# Side-chain changes in a minibinder against a Desulfobotulus thioredoxin-related protein

The site on this thioredoxin-related protein from Desulfobotulus posed a mixed chemical problem: proline, isoleucine and tyrosine offered nonpolar surface, but lay among amides and acids that are costly to bury without a partner. Structures and effects were all predicted by a model, so they may not reflect real binding.

Target sequence, possibly one domain of the protein: MQVFRMMTVSFLLFWTASAALAGDEIVWLSKDQAVERAAAEGKKIYYYFYTPSCPSCQIMGENTLKDPEVIRMLNASFFSTRVHAAQNRAQAESLGVTLVPTSIFFSAEGEEISRQSGYLPPDEFVEVLKKADVEK

Starting binder, 91 residues: PQALIELAEILAKYVDDLDRGKEAIRELARRFPEEREMLQAHVDFFSMVQRQAARRGSPEEQRAFARSLIRLYVRIVRRMVAEARAAEANQ

Predicted starting complex, target first:
Amino acid sequence: MQVFRMMTVSFLLFWTASAALAGDEIVWLSKDQAVERAAAEGKKIYYYFYTPSCPSCQIMGENTLKDPEVIRMLNASFFSTRVHAAQNRAQAESLGVTLVPTSIFFSAEGEEISRQSGYLPPDEFVEVLKKADVEK
Amino acid sequence: PQALIELAEILAKYVDDLDRGKEAIRELARRFPEEREMLQAHVDFFSMVQRQAARRGSPEEQRAFARSLIRLYVRIVRRMVAEARAAEANQ
């Protein structure tokens, strides 16, 4: 009687605490952290090039990059880093980034797998993530 | 924030006619020359929406896509207007 009710309350509190610890946002790492962890764990790297004033970047950040499936896939299968392109021109130029937003995927060994220039809606970006995740 | 207010109105008004929307933004840029670069970026944004919409299927699907994306962006701009007005009130 009381034991059953106490177990039910404990189970619900455990579930709510676990949900509170679940990531609601993409985990953004520094470039060096993303590269180092990708090499150590054998996971791919996601580079996101943006500027804060770019309307397409604002839409990407408010829609696509807040999509629950996009967040789940990025946090599970990639190490994600973002680059303010106007503040990091040398890096953007060395990778041939000529417009924002741009998404670039690298292997754990640092070789470019694919890239997408411009805004993509969530459903299309999920397909991009699936393809990048299975590439060697 | 007067240029942003009028920009939001143009974005909402021309969700179904992006070419006229671009013309309206260019006219707005003539009235607010200090905001010309910011306003030009929104002409470019409409062009991006048109390119993305062209990748959809039927004309109806293209219009629905463009409408949805523009309406989302109108919400973002309206939030920026509200923040700018709050900042002015604190001065």

The binder faced the site with helices 3 and 4. Each mutant was made from, and compared with, the best design so far, called the reference. Residues are the binder's unless labelled as the target's.

## Phe45Ile

Phe45, in helix 3, packed against target Pro55 and Ile59. Its replacement by isoleucine was computed to be unfavorable. Ile45 kept both partners and reached target Ser56, but Leu72 lost target Ile59. A flat ring may have supported the surrounding packing better than a branched chain.

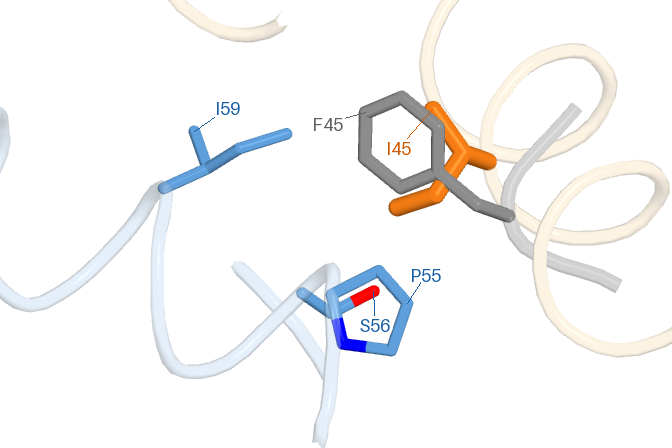
Phe45Ile beside target Pro55, Ser56 and Ile59, with the old side chain gray, the new one orange and target residues blue. In every panel, a dashed line is a polar contact in that particular model; the text counts only contacts that most of the models share.

## Met80Glu

Met80, in helix 4, only grazed target Gln58. With glutamate there, the modelled interaction got stronger, and this mutant became the reference. Glu80 formed a hydrogen bond with target Gln58, probably because a carboxylate complements an amide as methionine cannot.

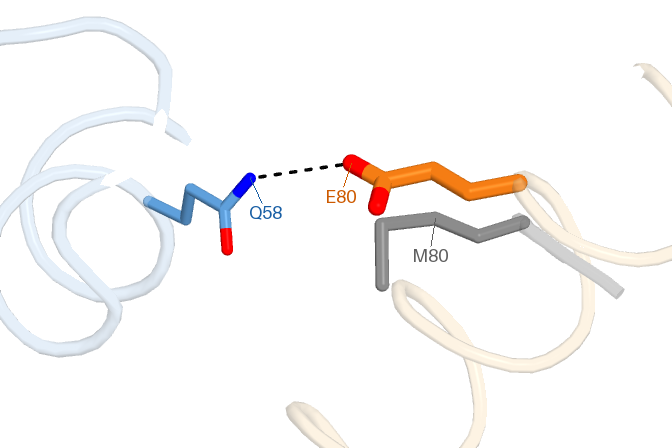
Met80Glu with target Gln58.

## Arg85Leu

Arg85, late in helix 4, had no consistent contact with the target. Leucine was computed to be neutral and was not retained. It also stayed clear of the target, which likely explained the indifference.

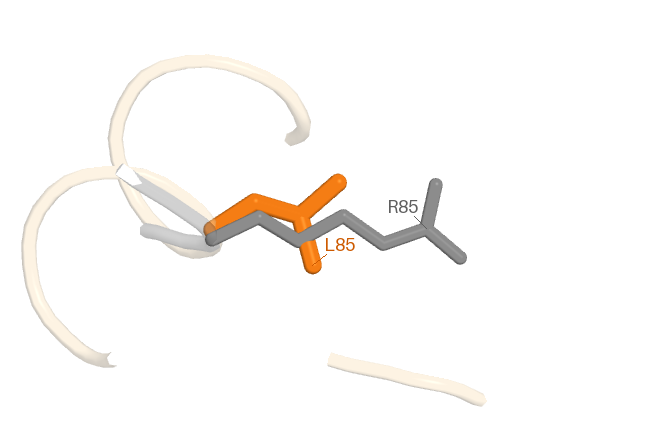
Arg85Leu, with no target residue near enough to draw.

## Arg56Leu

Arg56, in the loop after helix 3, formed a salt bridge with target Glu124. Leucine in its place made the modelled interaction much weaker. Leu56 found no lasting partner, suggesting that this acidic edge of the site needed a positive charge.

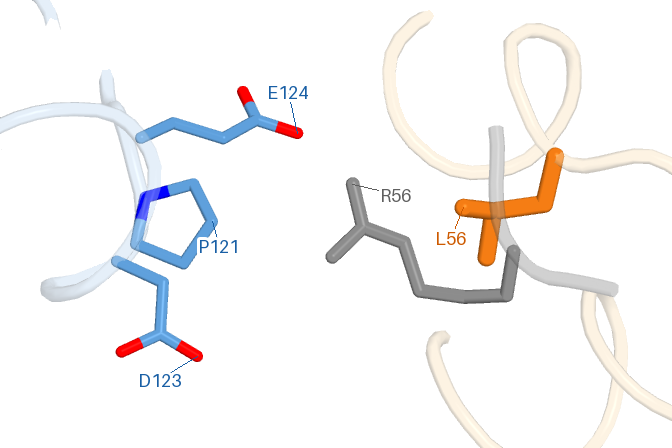
Arg56Leu near target Pro121, Asp123 and Glu124.

## Leu69Asn

Leu69, in helix 4, rested on target Ile59 and Tyr119. The change to asparagine was computed to be strongly unfavorable. Asn69 hydrogen-bonded to target Tyr119 and Arg56 gained a salt bridge with target Asp123, but the leucine's packing was gone, as was that of Gln52 on the tyrosine. The new polar links apparently could not replace a close nonpolar fit.

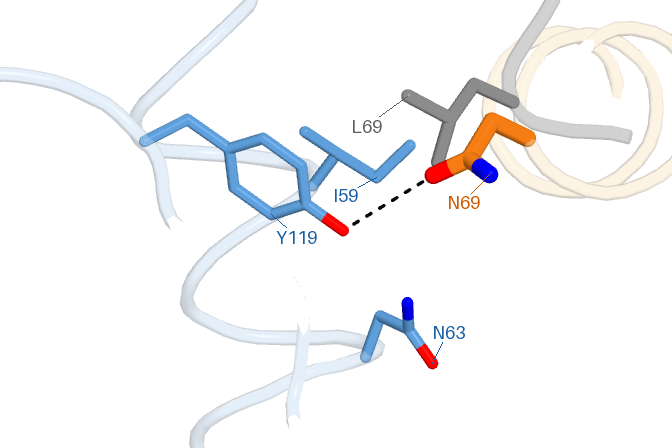
Leu69Asn with target Ile59, Asn63 and Tyr119.

## Ile76Thr

Ile76, in helix 4, lay against target Gln58 and Glu62. The threonine mutant had a far weaker modelled interaction. Thr76 hydrogen-bonded to target Glu62 and Gln52 reached target Gly118, but Met48, Arg55 and Tyr73 lost their links to target Tyr119, Glu124 and Gln58, respectively. Isoleucine probably steadied the interface by covering the carbon portions of its polar neighbors.

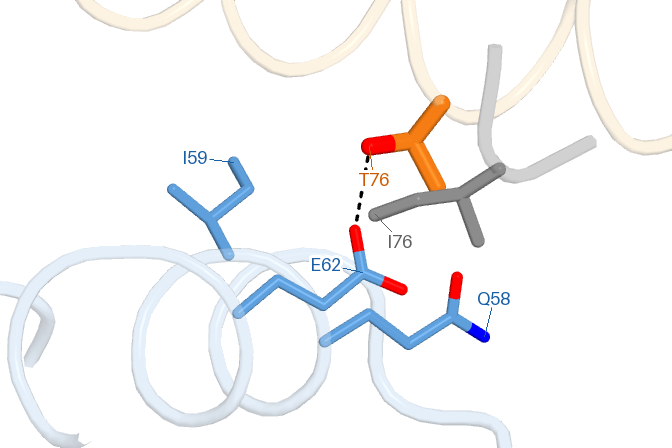
Ile76Thr with target Gln58, Ile59 and Glu62.

## Ala41Val and Leu72Val

Ala41, in helix 3, touched target Pro55, while Leu72, in helix 4, touched target Ile59 and Asn63. Valine at both positions was computed to be highly unfavorable. Val41 still met the proline, but Val72 lost contact, and Phe45, Gln52 and Tyr73 each lost an interaction. Valine may have been too short at 72, although neither change was tested alone.

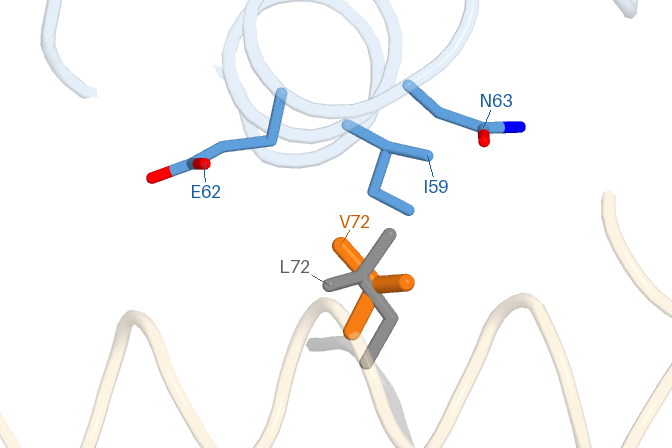
Leu72Val with target Ile59, Glu62 and Asn63.

## Met48Leu and Tyr73Ile

Met48, in helix 3, leaned on target Tyr119. Tyr73, in helix 4, packed on target Pro55, Gln58 and Ile59 and hydrogen-bonded to the glutamine. With leucine at 48 and isoleucine at 73, the modelled interaction weakened. Leu48 only brushed target Ser56 and Tyr119, and Ile73 kept the proline and isoleucine but lost the glutamine. Reduced reach at either position could have been responsible.

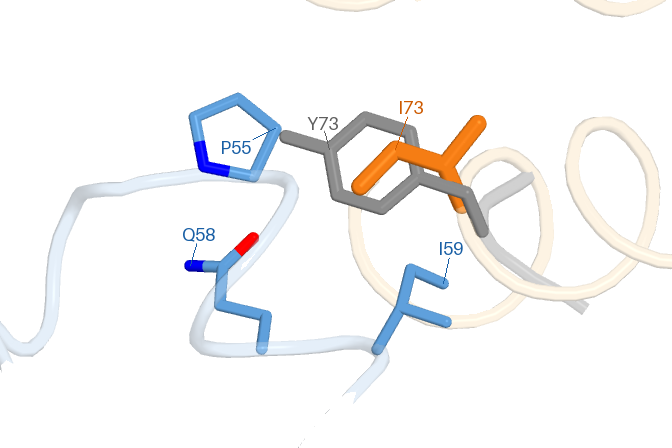
Tyr73Ile with target Pro55, Gln58 and Ile59.

## Met48Ser and Phe65Tyr

This mutant paired serine at Met48, a partner of target Tyr119, with tyrosine at Phe65, which sat in helix 4 against target Pro121. The modelled interaction became much weaker. Tyr65 kept the proline, whereas Ser48 had no stable contact, and Phe45, Gln52 and Arg55 each lost an interaction. Truncating the methionine was a plausible cause, but the added hydroxyl at 65 could not be excluded.

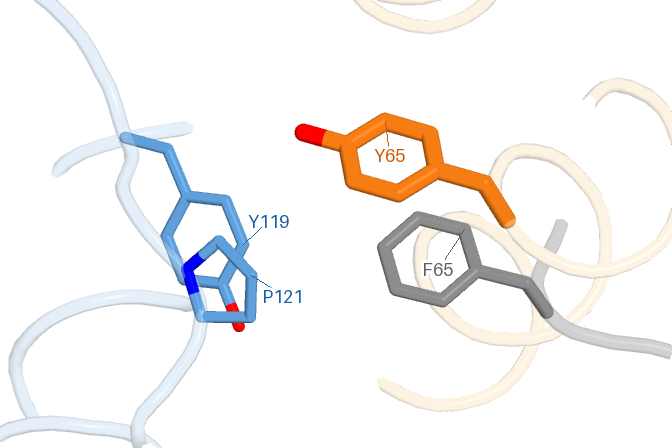
Phe65Tyr with target Tyr119 and Pro121.

## His42Phe and Val81Ile

His42, in helix 3, packed on target Pro55, while Val81, in helix 4, lay off the interface. Phenylalanine at 42 with isoleucine at 81 was computed to be very unfavorable. Phe42 retained the proline, Ile81 gained no partner, and Phe45 lost target Ser56. These small differences did not explain so large an effect.

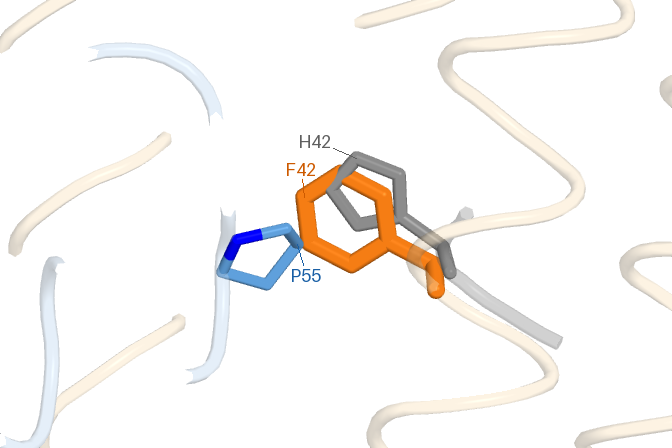
His42Phe with target Pro55.

## Leu72Phe

Leu72 contacted target Ile59 and Asn63. Enlarging it to phenylalanine weakened the modelled interaction. Phe72 kept both and added target Glu62, but Phe45, Met48 and Arg55 lost target Ser56, Tyr119 and Glu124, respectively. The ring may have levered helix 3 out of place, suggesting that leucine's size suited this position.

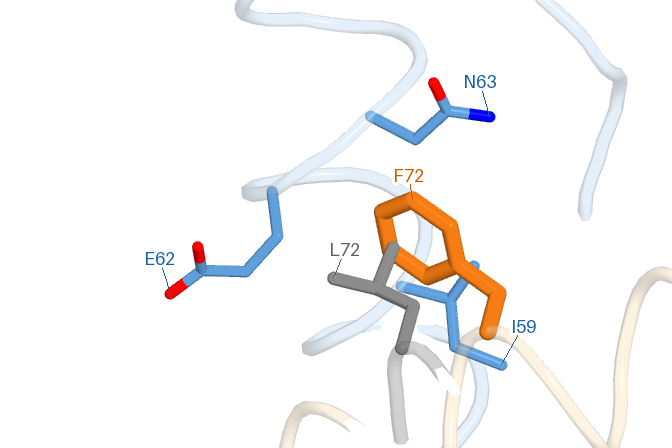
Leu72Phe with target Ile59, Glu62 and Asn63.

## Ala41Asp and Arg56Leu

Aspartate replaced Ala41, next to target Pro55, and leucine again replaced Arg56, the partner of target Glu124. The pair was computed to be strongly unfavorable. Asp41 barely reached target Ser53 and Pro55, the salt bridge from 56 vanished, and Gln52 stopped packing on target Tyr119. Because Arg56Leu alone had carried a large penalty, the aspartate's share remained unknown.

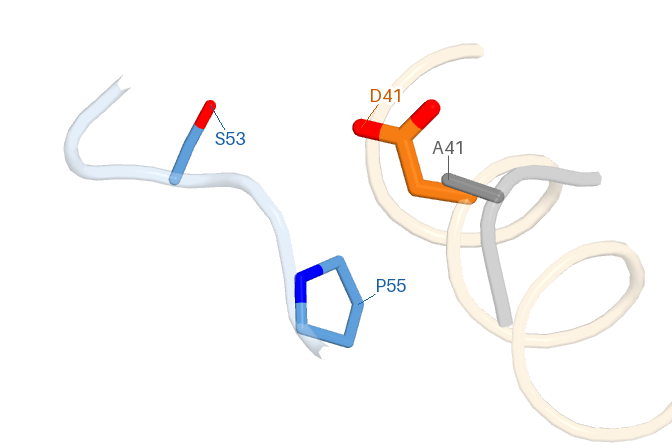
Ala41Asp with target Ser53 and Pro55.

## Met48Arg

Met48, which packed on target Tyr119, was changed to arginine. The modelled interaction was far weaker. Arg48 made only glancing contact with target Leu99 and Val100, and Phe45, Gln52 and Arg55 each lost an interaction. Like leucine and serine, arginine failed to pack on the tyrosine, which suggested a need for a long, flexible, uncharged chain.

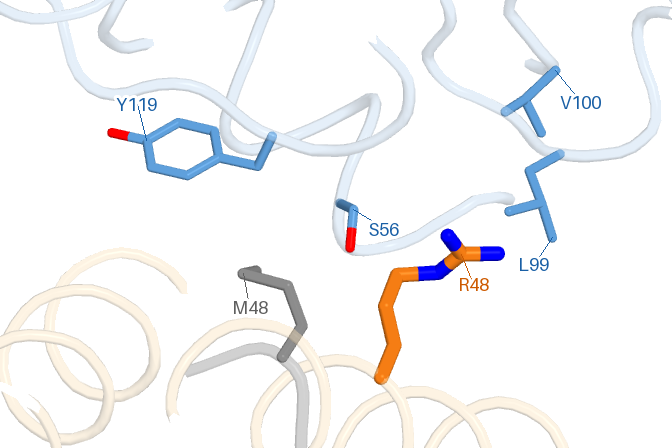
Met48Arg with target Ser56, Leu99, Val100 and Tyr119.

## Arg55Glu

Arg55, in helix 3, shared target Glu124 with Arg56 as a salt-bridge partner. Reversing its charge was computed to be unfavorable. Glu55 made no lasting contact, and Phe45, Met48 and Tyr73 each lost an interaction. An acid was probably repelled by this acidic patch.

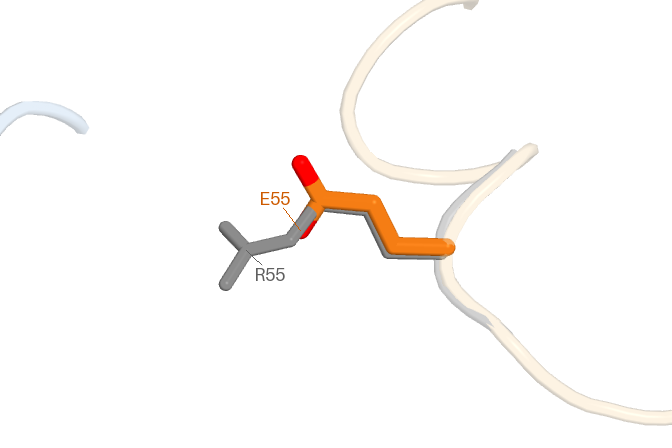
Arg55Glu, with the old binder laid onto the new pose and no target residue near enough to draw.

## Phe46Leu and Ile70Met

Neither Phe46, in helix 3, nor Ile70, in helix 4, contacted the target consistently. Leucine at 46 with methionine at 70 strengthened the modelled interaction, and both changes joined Glu80 in the reference. The new residues also stayed off the target, so direct contacts did not explain the gain. One or both may have adjusted the binder's internal packing.

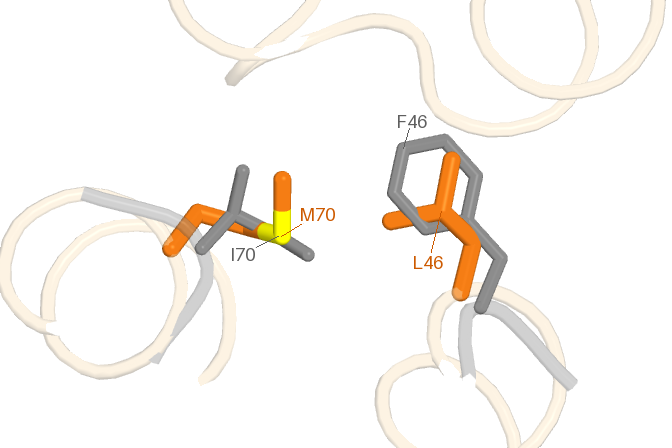
Phe46Leu and Ile70Met, with no target residue near enough to draw.

## Glu27Arg

Glu27 lay in helix 2, without a partner on the target. Arginine left the modelled interaction essentially unchanged and was not carried forward. Arg27 found no partner either, so charge here probably mattered little.

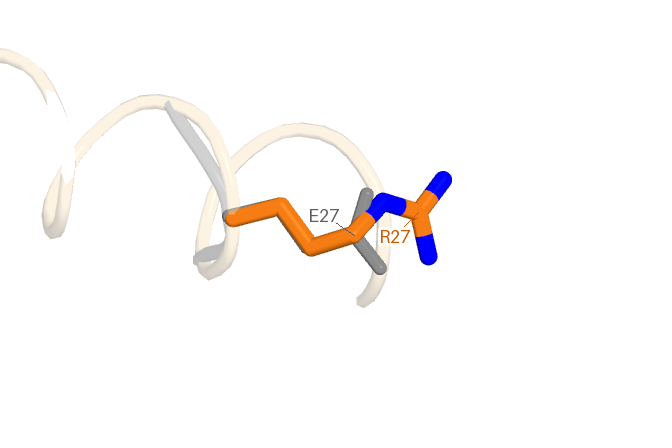
Glu27Arg, with the old binder laid onto the new pose and no target residue near enough to draw.

## Leu72Pro and Arg79Pro

In the reference, Leu72 packed on target Ile59, Glu62 and Asn63, and Arg79, also in helix 4, formed a salt bridge with target Glu62. Proline at both positions was computed to be unfavorable. Pro72 only skimmed the target, Pro79 lost the salt bridge, and Glu80 lost its hydrogen bond to target Gln58. Besides removing useful side chains, the prolines may have strained the helix, since they lack a backbone NH.

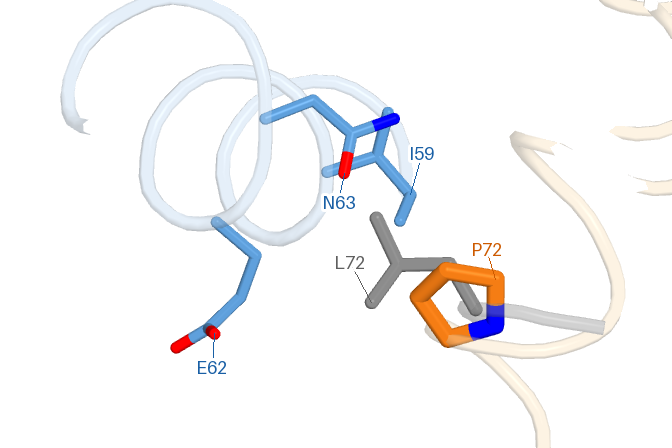
Leu72Pro with target Ile59, Glu62 and Asn63.

## Arg56Met and Arg79Gln

Arg56 and Arg79 paired with target Glu124 and Glu62, respectively. With methionine at 56 and glutamine at 79, the modelled interaction got much weaker. Neither new residue held a contact, and Phe65 left target Pro121. The result fitted the earlier cost of removing the charge at 56, but did not isolate the role of 79.

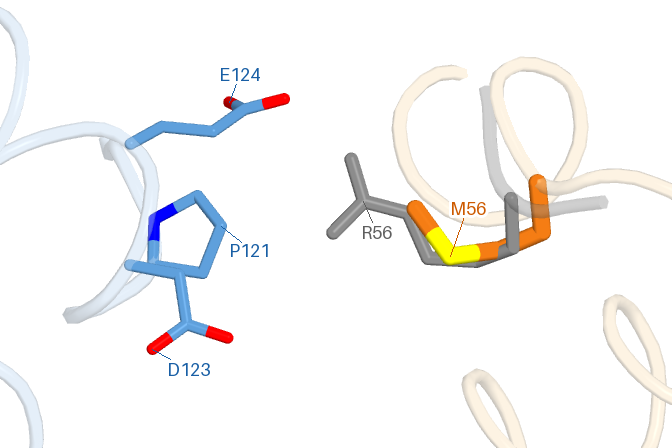
Arg56Met near target Pro121, Asp123 and Glu124.

## Leu69Tyr

Leu69, against target Ile59 and Tyr119, was changed to tyrosine. This was computed to be highly unfavorable. Tyr69 kept both partners and hydrogen-bonded to target Ser56, but the binder shifted: His42 left target Pro55, and Met48 and Gln52 stopped packing on target Tyr119. Together with the asparagine mutant, this suggested a space matched to leucine in both size and polarity.

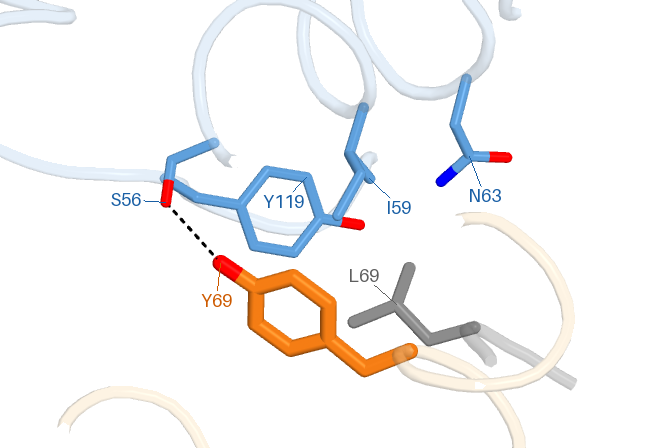
Leu69Tyr with target Ser56, Ile59, Asn63 and Tyr119.

## The final design and what the target favored

The best design carried Phe46Leu, Ile70Met and Met80Glu. Its modelled interaction was much stronger than that of the starting binder, and its interface was predicted with confidence.

Final sequence: PQALIELAEILAKYVDDLDRGKEAIRELARRFPEEREMLQAHVDFLSMVQRQAARRGSPEEQRAFARSLMRLYVRIVRREVAEARAAEANQ

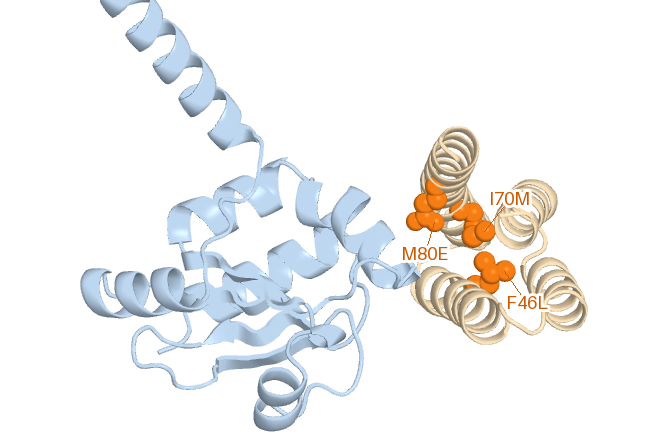
The final complex, with the target pale blue, the binder pale orange and the side chains that differ from the start as orange spheres.

The predictions favored a closely fitted, largely nonpolar center: an aromatic Phe45 over target Pro55 and Ile59, a flexible Met48 on target Tyr119, medium-sized Leu69 and Leu72 around target Ile59, and Ile76 across target Gln58 and Glu62. His42, Phe65 and Tyr73 added ring contacts, but were changed only in pairs, and Gln52, which hydrogen-bonded to the backbone of target Tyr119, was never varied.

At the rim, they favored complementary polar groups: Arg55 and especially Arg56 facing target Glu124, Glu80 accepting a hydrogen bond from target Gln58 and, less certainly, Arg79 facing target Glu62. Leu46 and Met70 were favored as a pair behind the interface. The predictions argued against removing the rim's positive charges, enlarging the central leucines, placing a charge at 48, or trading nonpolar packing at 69 or 76 for a hydrogen bond.